Designing a minibinder against a mycobacterial amidase

A tryptophan on a beta strand is the landmark of this site on an amidase from Mycobacteriaceae, offering a partner both a broad aromatic ring and backbone hydrogen bonds. The partner here is a 63-residue minibinder. All structures and changes in binding come from computation, not experiment.

Target sequence: MRNGARITITCYARGTVFDGGPYDMSTDLWNRLADGGYVTDAMLDTGSDDPVVPPCATESMRPAQPRAAGRTVGSNPGEEGSALWGALEKWYFASGKRSYPAVDGAPRDLASSARAAGWTVVREPRDRAVVVIPPGVLDAPGTGHVAWVDATSSRPDGTYLRITEMAAPDTAPHIWSGRTVRALPELSYILLP

Starting binder: MSWRLIVRDRASGELLVDARLTPERRDEFMERITEAPDFDAAVRAMLASSSDDPVLAALRRNR

Predicted structure:
């Protein structure tokens, strides 16, 4: 944050505890900025450790989507070496080697399949999730593409995903690779509980 | 049986890993990269390690 920059805060929320900042404090207090972002109170000199603005209305802070546990299967339902297979291997290991989601069909239909099996599917970027990429989006083939979302990050021009994938559009079956992509409105995310 | 692990750096085209791993070594590899926020960085860090760790040695020996 630039020295001397004016910051307008509108409301507060309680969130993840942040330790540190220029005042070496521990706090769960987050202050909402006029542009819709948040800054931890640990980074601000408000003259008080208590909120100096009213609490945010619940709709101005997006609640975490519950991550429903759907139907599972005991082996990877994807074809070995395919994008689906790679994404679901990541899911399996992220689950603690517990199970695979009971999904089927082509990547382009995977969000539908996951919903039918009882998994949570959202349109907002989330990590620990399988991202479903429609045909033609991010060079996905006509059957679509899927990948594992390792992390998300906010930048001035949007949200970005760091993904791990198998058989990325410019590689070949069985090949693992990673990339950073911009989160696009067409994407869906199947959430690991 | 053995599993072929192939990892490519997408940006450069470099083949980072082409190794045959036992199922146990494959699981160890997958466990190490699962929680990494950056897959490529995790793979490169593993390759750069001078540890006597058997999975790391297997990755380097087969390149």
């Amino acid at each position: 944050m630039r020295n001397g920059a004016r910051i307008t805060i509108t409301c507060y929320a309680r969130g993840t505890v942040f330790d540190g900042g220029p005042y070496d404090m521990s706090t769960d207090l987050w202050n909402r900025l006029a542009d819709g972002g948040y800054v931890t109170d640990a980074m601000l000199d408000t003259g008080s450790d208590d909120p100096v603005v009213p609490p945010c209305a619940t709709e101005s802070m997006r609640p975490a989507q519950p991550r429903a546990a759907g139907r599972t299967v005991g082996s990877n339902p994807g074809e070995e070496g395919s994008a689906l297979w790679g994404a679901l291997e990541k899911w399996y290991f992220a689950s603690g080697k517990r199970s695979y989601p009971a999904v089927d069909g082509a990547p382009r239909d995977l969000a539908s399949s996951a919903r039918a099996a009882g998994w949570t599917v959202v349109r907002e970027p989330r990590d620990r999730a399988v991202v479903v990429i429609p045909p033609g989006v991010l060079d996905a083939p006509g059957t679509g593409h899927v990948a594992w979302v390792d992390a998300t990050s906010s930048r001035p021009d949007g949200t970005y995903l760091r993904i791990t994938e198998m058989a990325a559009p410019d590689t070949a079956p069985h090949i693992w690779s990673g990339r950073t992509v911009r989160a696009l409105p067409e994407l869906s995310y199947i959430l690991l509980p | 049986m053995s599993w072929r692990l192939i990892v490519r750096d997408r940006a450069s085209g470099e083949l980072l890993v082409d190794a045959r791993l036992t199922p146990e070594r494959r699981d160890e590899f997958m466990e190490r990269i699962t929680e990494a926020p950056d897959f490529d960085a995790a793979v490169r860090a593993m390759l750069a390690s001078s540890s006597d760790d058997p999975v790391l040695a297997a990755l380097r020996r087969n390149r």

At the start, binder I6 and R8, on the first strand, pair with the backbone of that tryptophan, W176. The binder's first helix lies against the target helix bearing E89, K90, F93 and A94. Binder F39, on the second helix, rests on target T164, W176 and S177, while its neighbours D38 and D40 form salt bridges with target R162. Each design is made from the best one so far, called the parent, and compared with it.

The first substitution, A48G, is predicted to weaken binding greatly. Neither residue at this binder loop position has a lasting contact with the target. Elsewhere, binder I33 settles against target K90 and binder D40 loses its salt bridge to R162. Glycine may loosen the loop, but local contacts do not explain the drop.

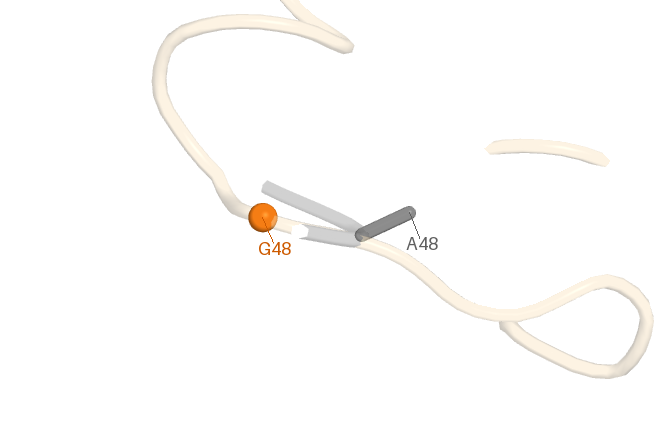
A48G, with the old side chain in gray and the new residue in orange; target residues, blue in close-ups, are too distant to be drawn. Dashes in these pictures mark polar contacts in a single prediction; the text follows the consensus of the predictions, so the two can differ.

With M30I and A36M together, predicted affinity is much lower. In the parent, helix residue M30 lies against target E89, F93 and W176, and loop residue A36 only grazes target D150. This design cannot be placed reliably on the target. Branched isoleucine may fit between the aromatic rings less well than flexible methionine, though the added bulk at 36 could also be responsible.

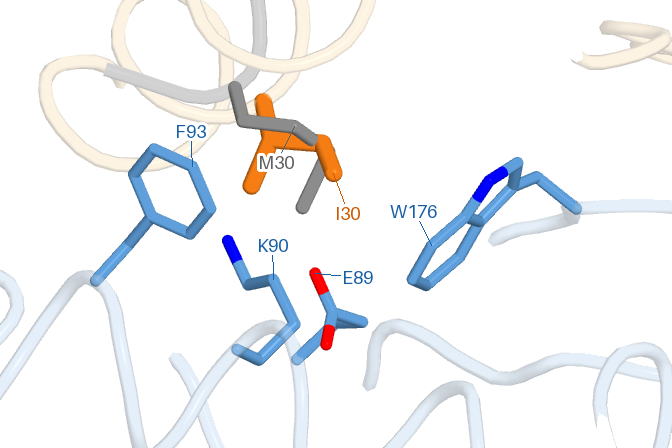
Binder M30I with target E89, K90, F93 and W176.

A36S leaves predicted binding about the same. The serine brushes target T16 and W30 as well as D150, without engaging any of them firmly. This edge of the interface seems to accept either small side chain, and the parent is kept.

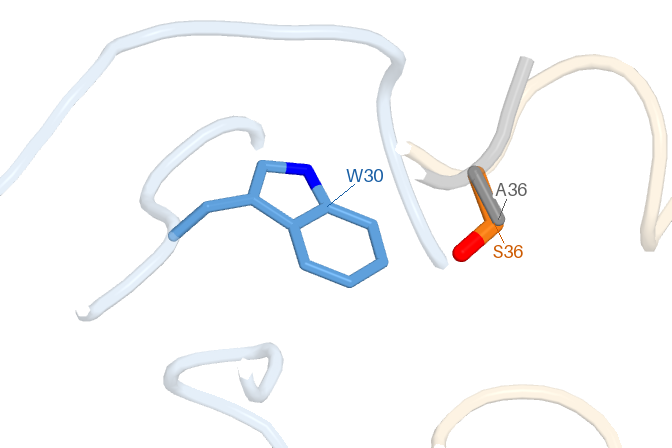
Binder A36S beside target W30, with the old binder laid onto the new pose.

I33P, in the first helix, lowers predicted affinity sharply. The backbone of binder I33 makes a hydrogen bond to target K90, whereas the proline design has no dependable binding position. Proline lacks an amide hydrogen and restricts the backbone, so it probably distorts the helix where it meets the target.

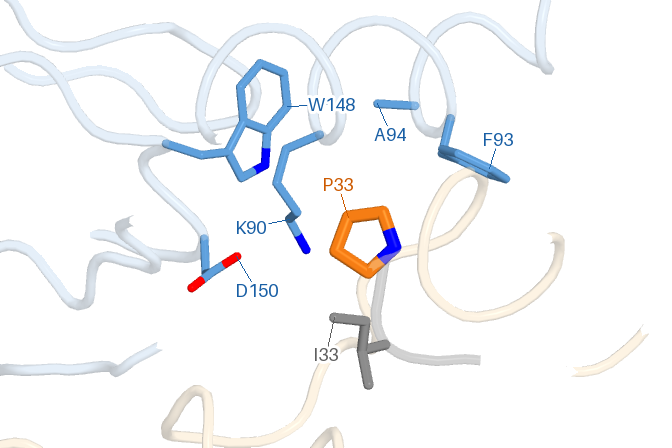
Binder I33P laid onto the parent's pose, with target K90, F93, A94, W148 and D150.

Combining D27Y and E31H is predicted to weaken binding severely. The parent's acids sit a helical turn apart, each touching target F93 and forming a salt bridge with target K97. Without them, the binder's placement becomes uncertain. Losing the negative charge facing the lysine is a likely cause, although the two substitutions cannot be separated.

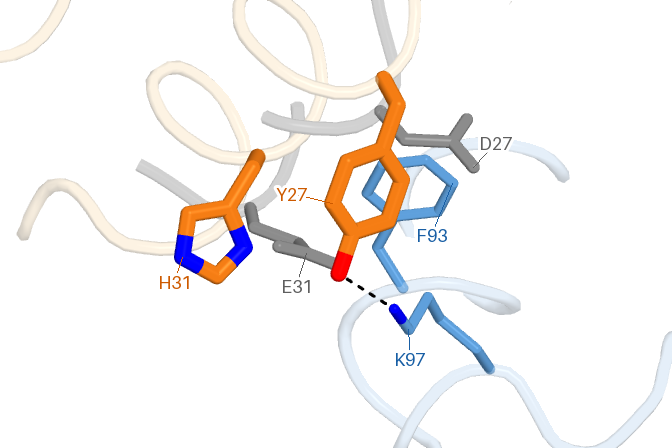
Binder D27Y and E31H with target F93 and K97.

For T34L, also in the first helix, predicted affinity is far lower. Threonine sits against target F93 and A94, while leucine contacts E89, K90, F93 and W176 in a shifted pose. Binder W3 and M30 now reach target W85, but I6 and R8 lose their backbone bonds to W176. The larger side chain seems to fit only by moving the binder, at the expense of strand pairing.

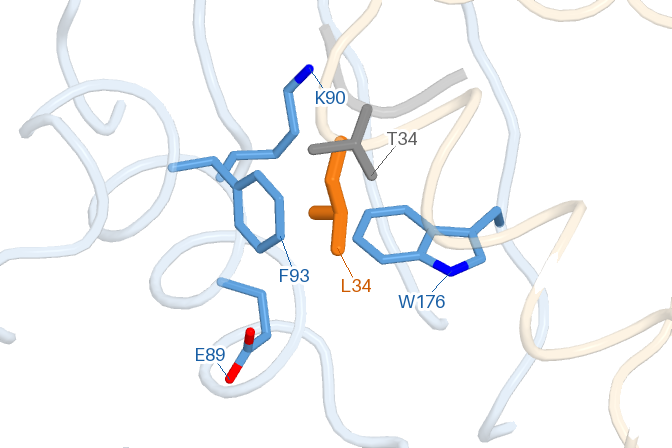
Binder T34L with target E89, K90, F93 and W176, the old binder laid onto the new pose.

R8M with L56N is predicted to strengthen binding. Binder M8 keeps the backbone bond to target W176 and adds contacts with T171 and I175, whose methyl groups plausibly suit methionine better than arginine. Position 56, on the third strand, has no persistent target contact before or after, and binder E35 loses its salt bridge to target R128. The new packing is a tempting explanation, but neither substitution is tested alone. Both pass into the new parent.

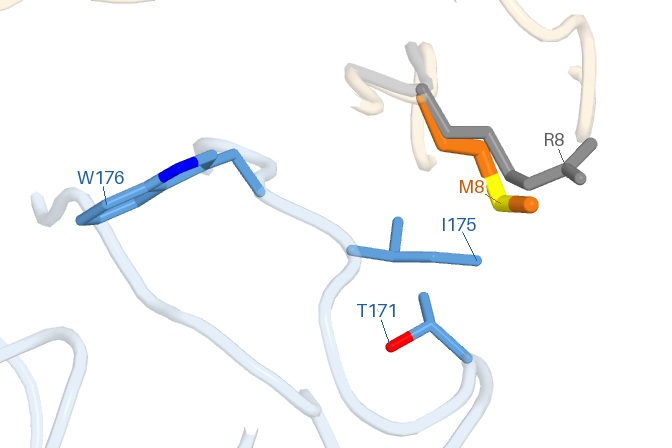
Binder R8M with target T171, I175 and W176.

D38P, in the loop before the second helix, brings a large fall in predicted affinity. Proline still touches target R162, as aspartate does, but offers it no countercharge. Contacts between binder R10 and target D170, and between binder D40 and target G178, also drop away, suggesting that the stiffer loop disturbs the wider fit.

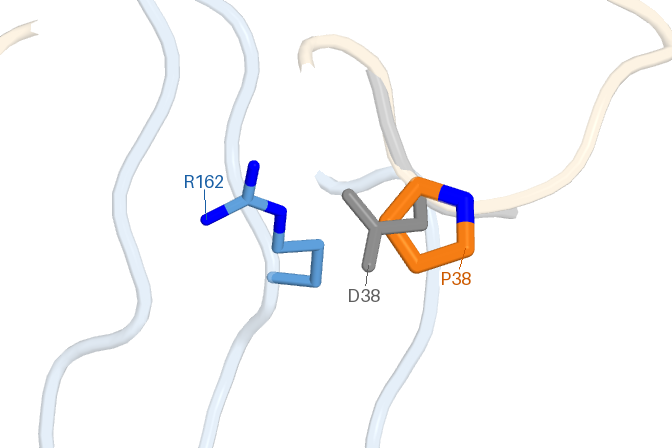
Binder D38P with target R162.

The design carrying E31D and F39P has lower predicted affinity. Binder D31 retains the glutamate's contact with target F93 and its salt bridge to K97. P39, however, meets target D150 in place of T164, W176 and S177. Binder R10 and T34 gain polar contacts, while I33 loses its hydrogen bond to K90. Removing the aromatic ring looks the likelier cause, though the pair does not prove it.

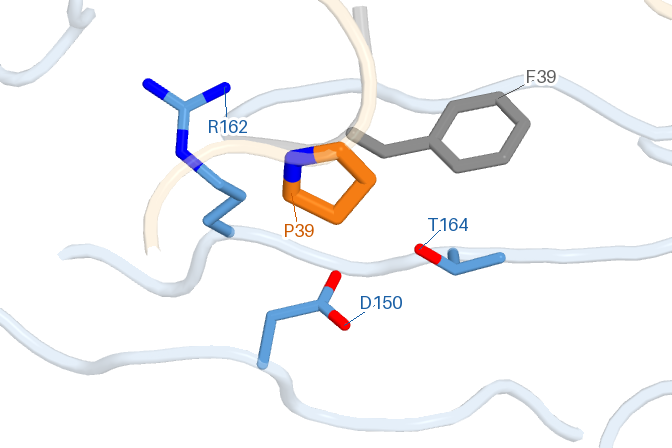
Binder F39P with target D150, R162 and T164, the old binder laid onto the new pose.

S49G raises predicted affinity and is carried forward. Neither serine nor glycine in this binder loop stays in touch with the target, so contacts do not account for the gain. Glycine may permit a more comfortable turn here, but the opposite result at neighbouring position 48 argues against any general benefit of flexibility.

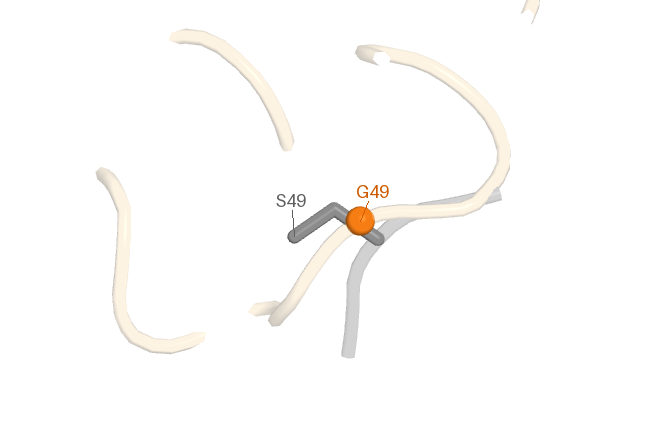
Binder S49G, with no target residue near enough to be drawn.

Together, D38E and D40Q are predicted to weaken binding substantially. Both parent aspartates form salt bridges with target R162. The longer E38 touches that arginine without bridging to it, and neutral Q40 merely skims target G178. The pose moves, and binder M30 leaves target E89. The arginine seems to need well-placed charge, which an acid of a different length may not supply.

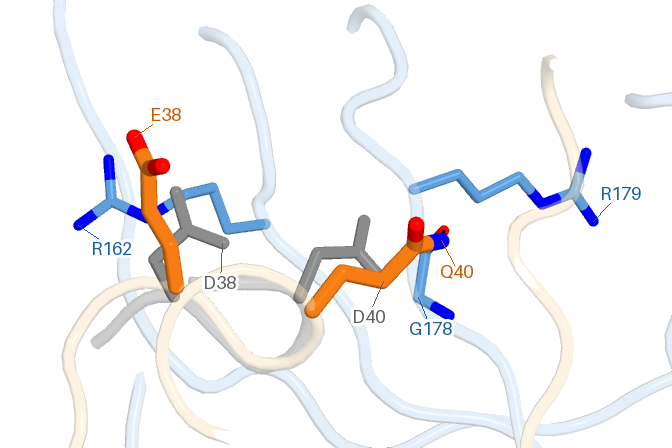
Binder D38E and D40Q with target R162, G178 and R179.

With A58E, on the third strand, predicted affinity is higher, and this design becomes the parent. Alanine has no lasting target contact, whereas glutamate lies against target H174 and I175. Binder I6 gives up I175 and its backbone bond to W176, and the third strand now pairs with the target. Binder I33 also gains W176, while R10 and F39 both reach G178. Since E58 forms no salt bridge, the benefit may come from its packing and this wider rearrangement.

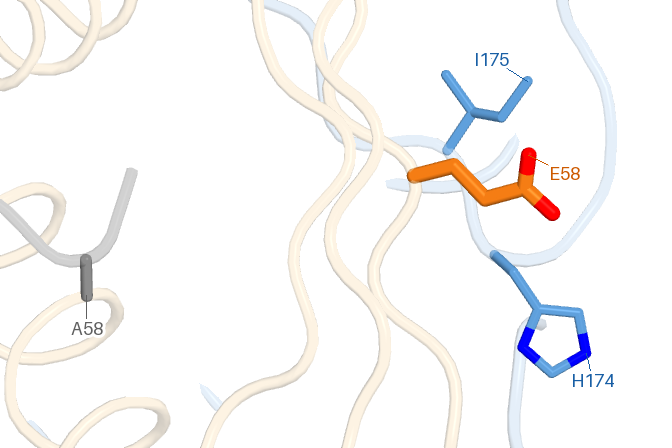
Binder A58E with target H174 and I175, the old binder laid onto the new pose.

F39Y plus D40K makes predicted binding much weaker. Tyrosine keeps target S177 and G178 and hydrogen-bonds to the G178 backbone, but loses T164 and W176. Lysine abandons the salt bridge to R162 and finds no stable partner. The binder shifts, with I6 pairing to W176 again. Charge repulsion and a displaced ring could both contribute.

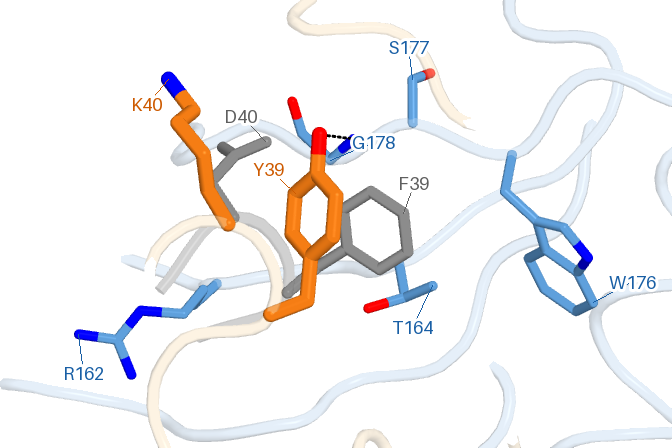
Binder F39Y and D40K with target R162, T164, W176, S177 and G178.

E58I is predicted to weaken binding. Isoleucine does not hold the glutamate's contacts with target H174 and I175. The pose changes, binder I6 and M8 return to I175, and the contacts that R10, I33 and F39 gained with A58E disappear. As neither alanine nor isoleucine engages here, the glutamate's reach or polarity may matter more than hydrophobicity.

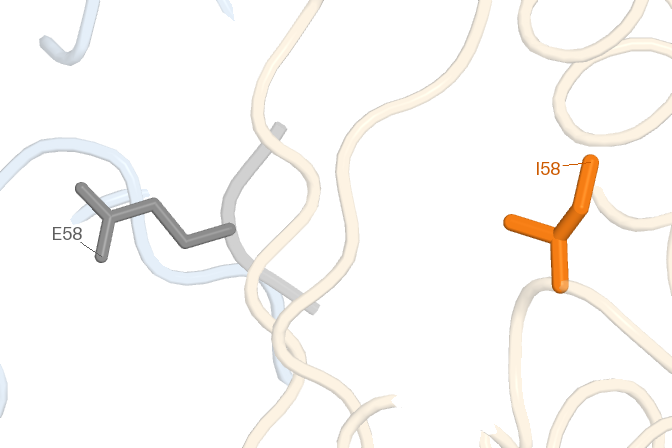
Binder E58I, with the old binder laid onto the new pose and no target residue close enough to be drawn.

Predicted affinity drops with F39I. Phenylalanine spans target T164, W176, S177 and G178, but isoleucine retains only T164. The binder moves, regaining first-strand pairing while I33 leaves target W176 and N56 leaves I175. This substitution isolates position 39, and suggests that a flat ring covers this surface better than a branched aliphatic group.

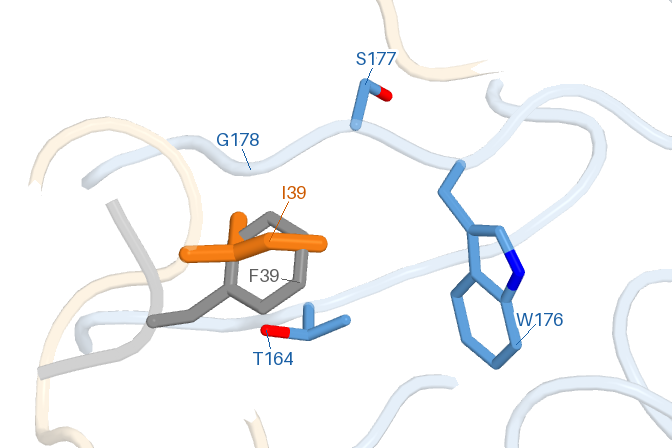
Binder F39I with target T164, W176, S177 and G178, the old binder laid onto the new pose.

The best design overall carries R8M, S49G, L56N and A58E. Its predicted affinity is far higher than that of the starting binder, and its interface is modelled with confidence.

Final binder: MSWRLIVMDRASGELLVDARLTPERRDEFMERITEAPDFDAAVRAMLAGSSDDPVNAELRRNR

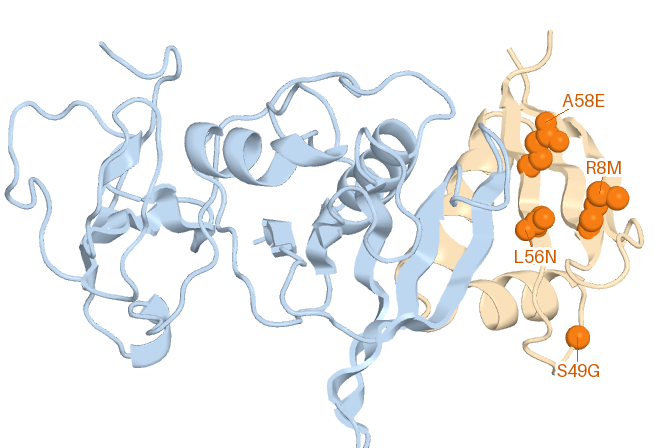
The whole final complex, with the target in pale blue, the binder in pale orange and side chains that differ from the start as orange spheres.

Against this target, the predictions favor a binder that surrounds W176 with nonpolar side chains and pairs with its strand. Binder M30, I33 and F39 supply the packing, with the clearest evidence for phenylalanine at 39, and a compact threonine at 34 fits against target F93 and A94. Binder A57 and L59 bond to the backbones of target W176 and H174, while glutamate at 58 lies along H174 and I175. Around this core, the predictions favor complementary charges: acids at binder 27 and 31 for target K97, and aspartates at 38 and 40 for target R162. Binder R10, R26 and R61 also pair with target D170, E89 and E80, though no substitution tests them.

M8 with N56, and glycine at 49, are worth keeping on their predicted outcomes, even though contacts explain them only partly or not at all. The changes to avoid are proline at 33 or 38, leucine at 34, isoleucine at 39 or 58, glycine at 48, and combinations that strip away the acids facing target K97 or R162.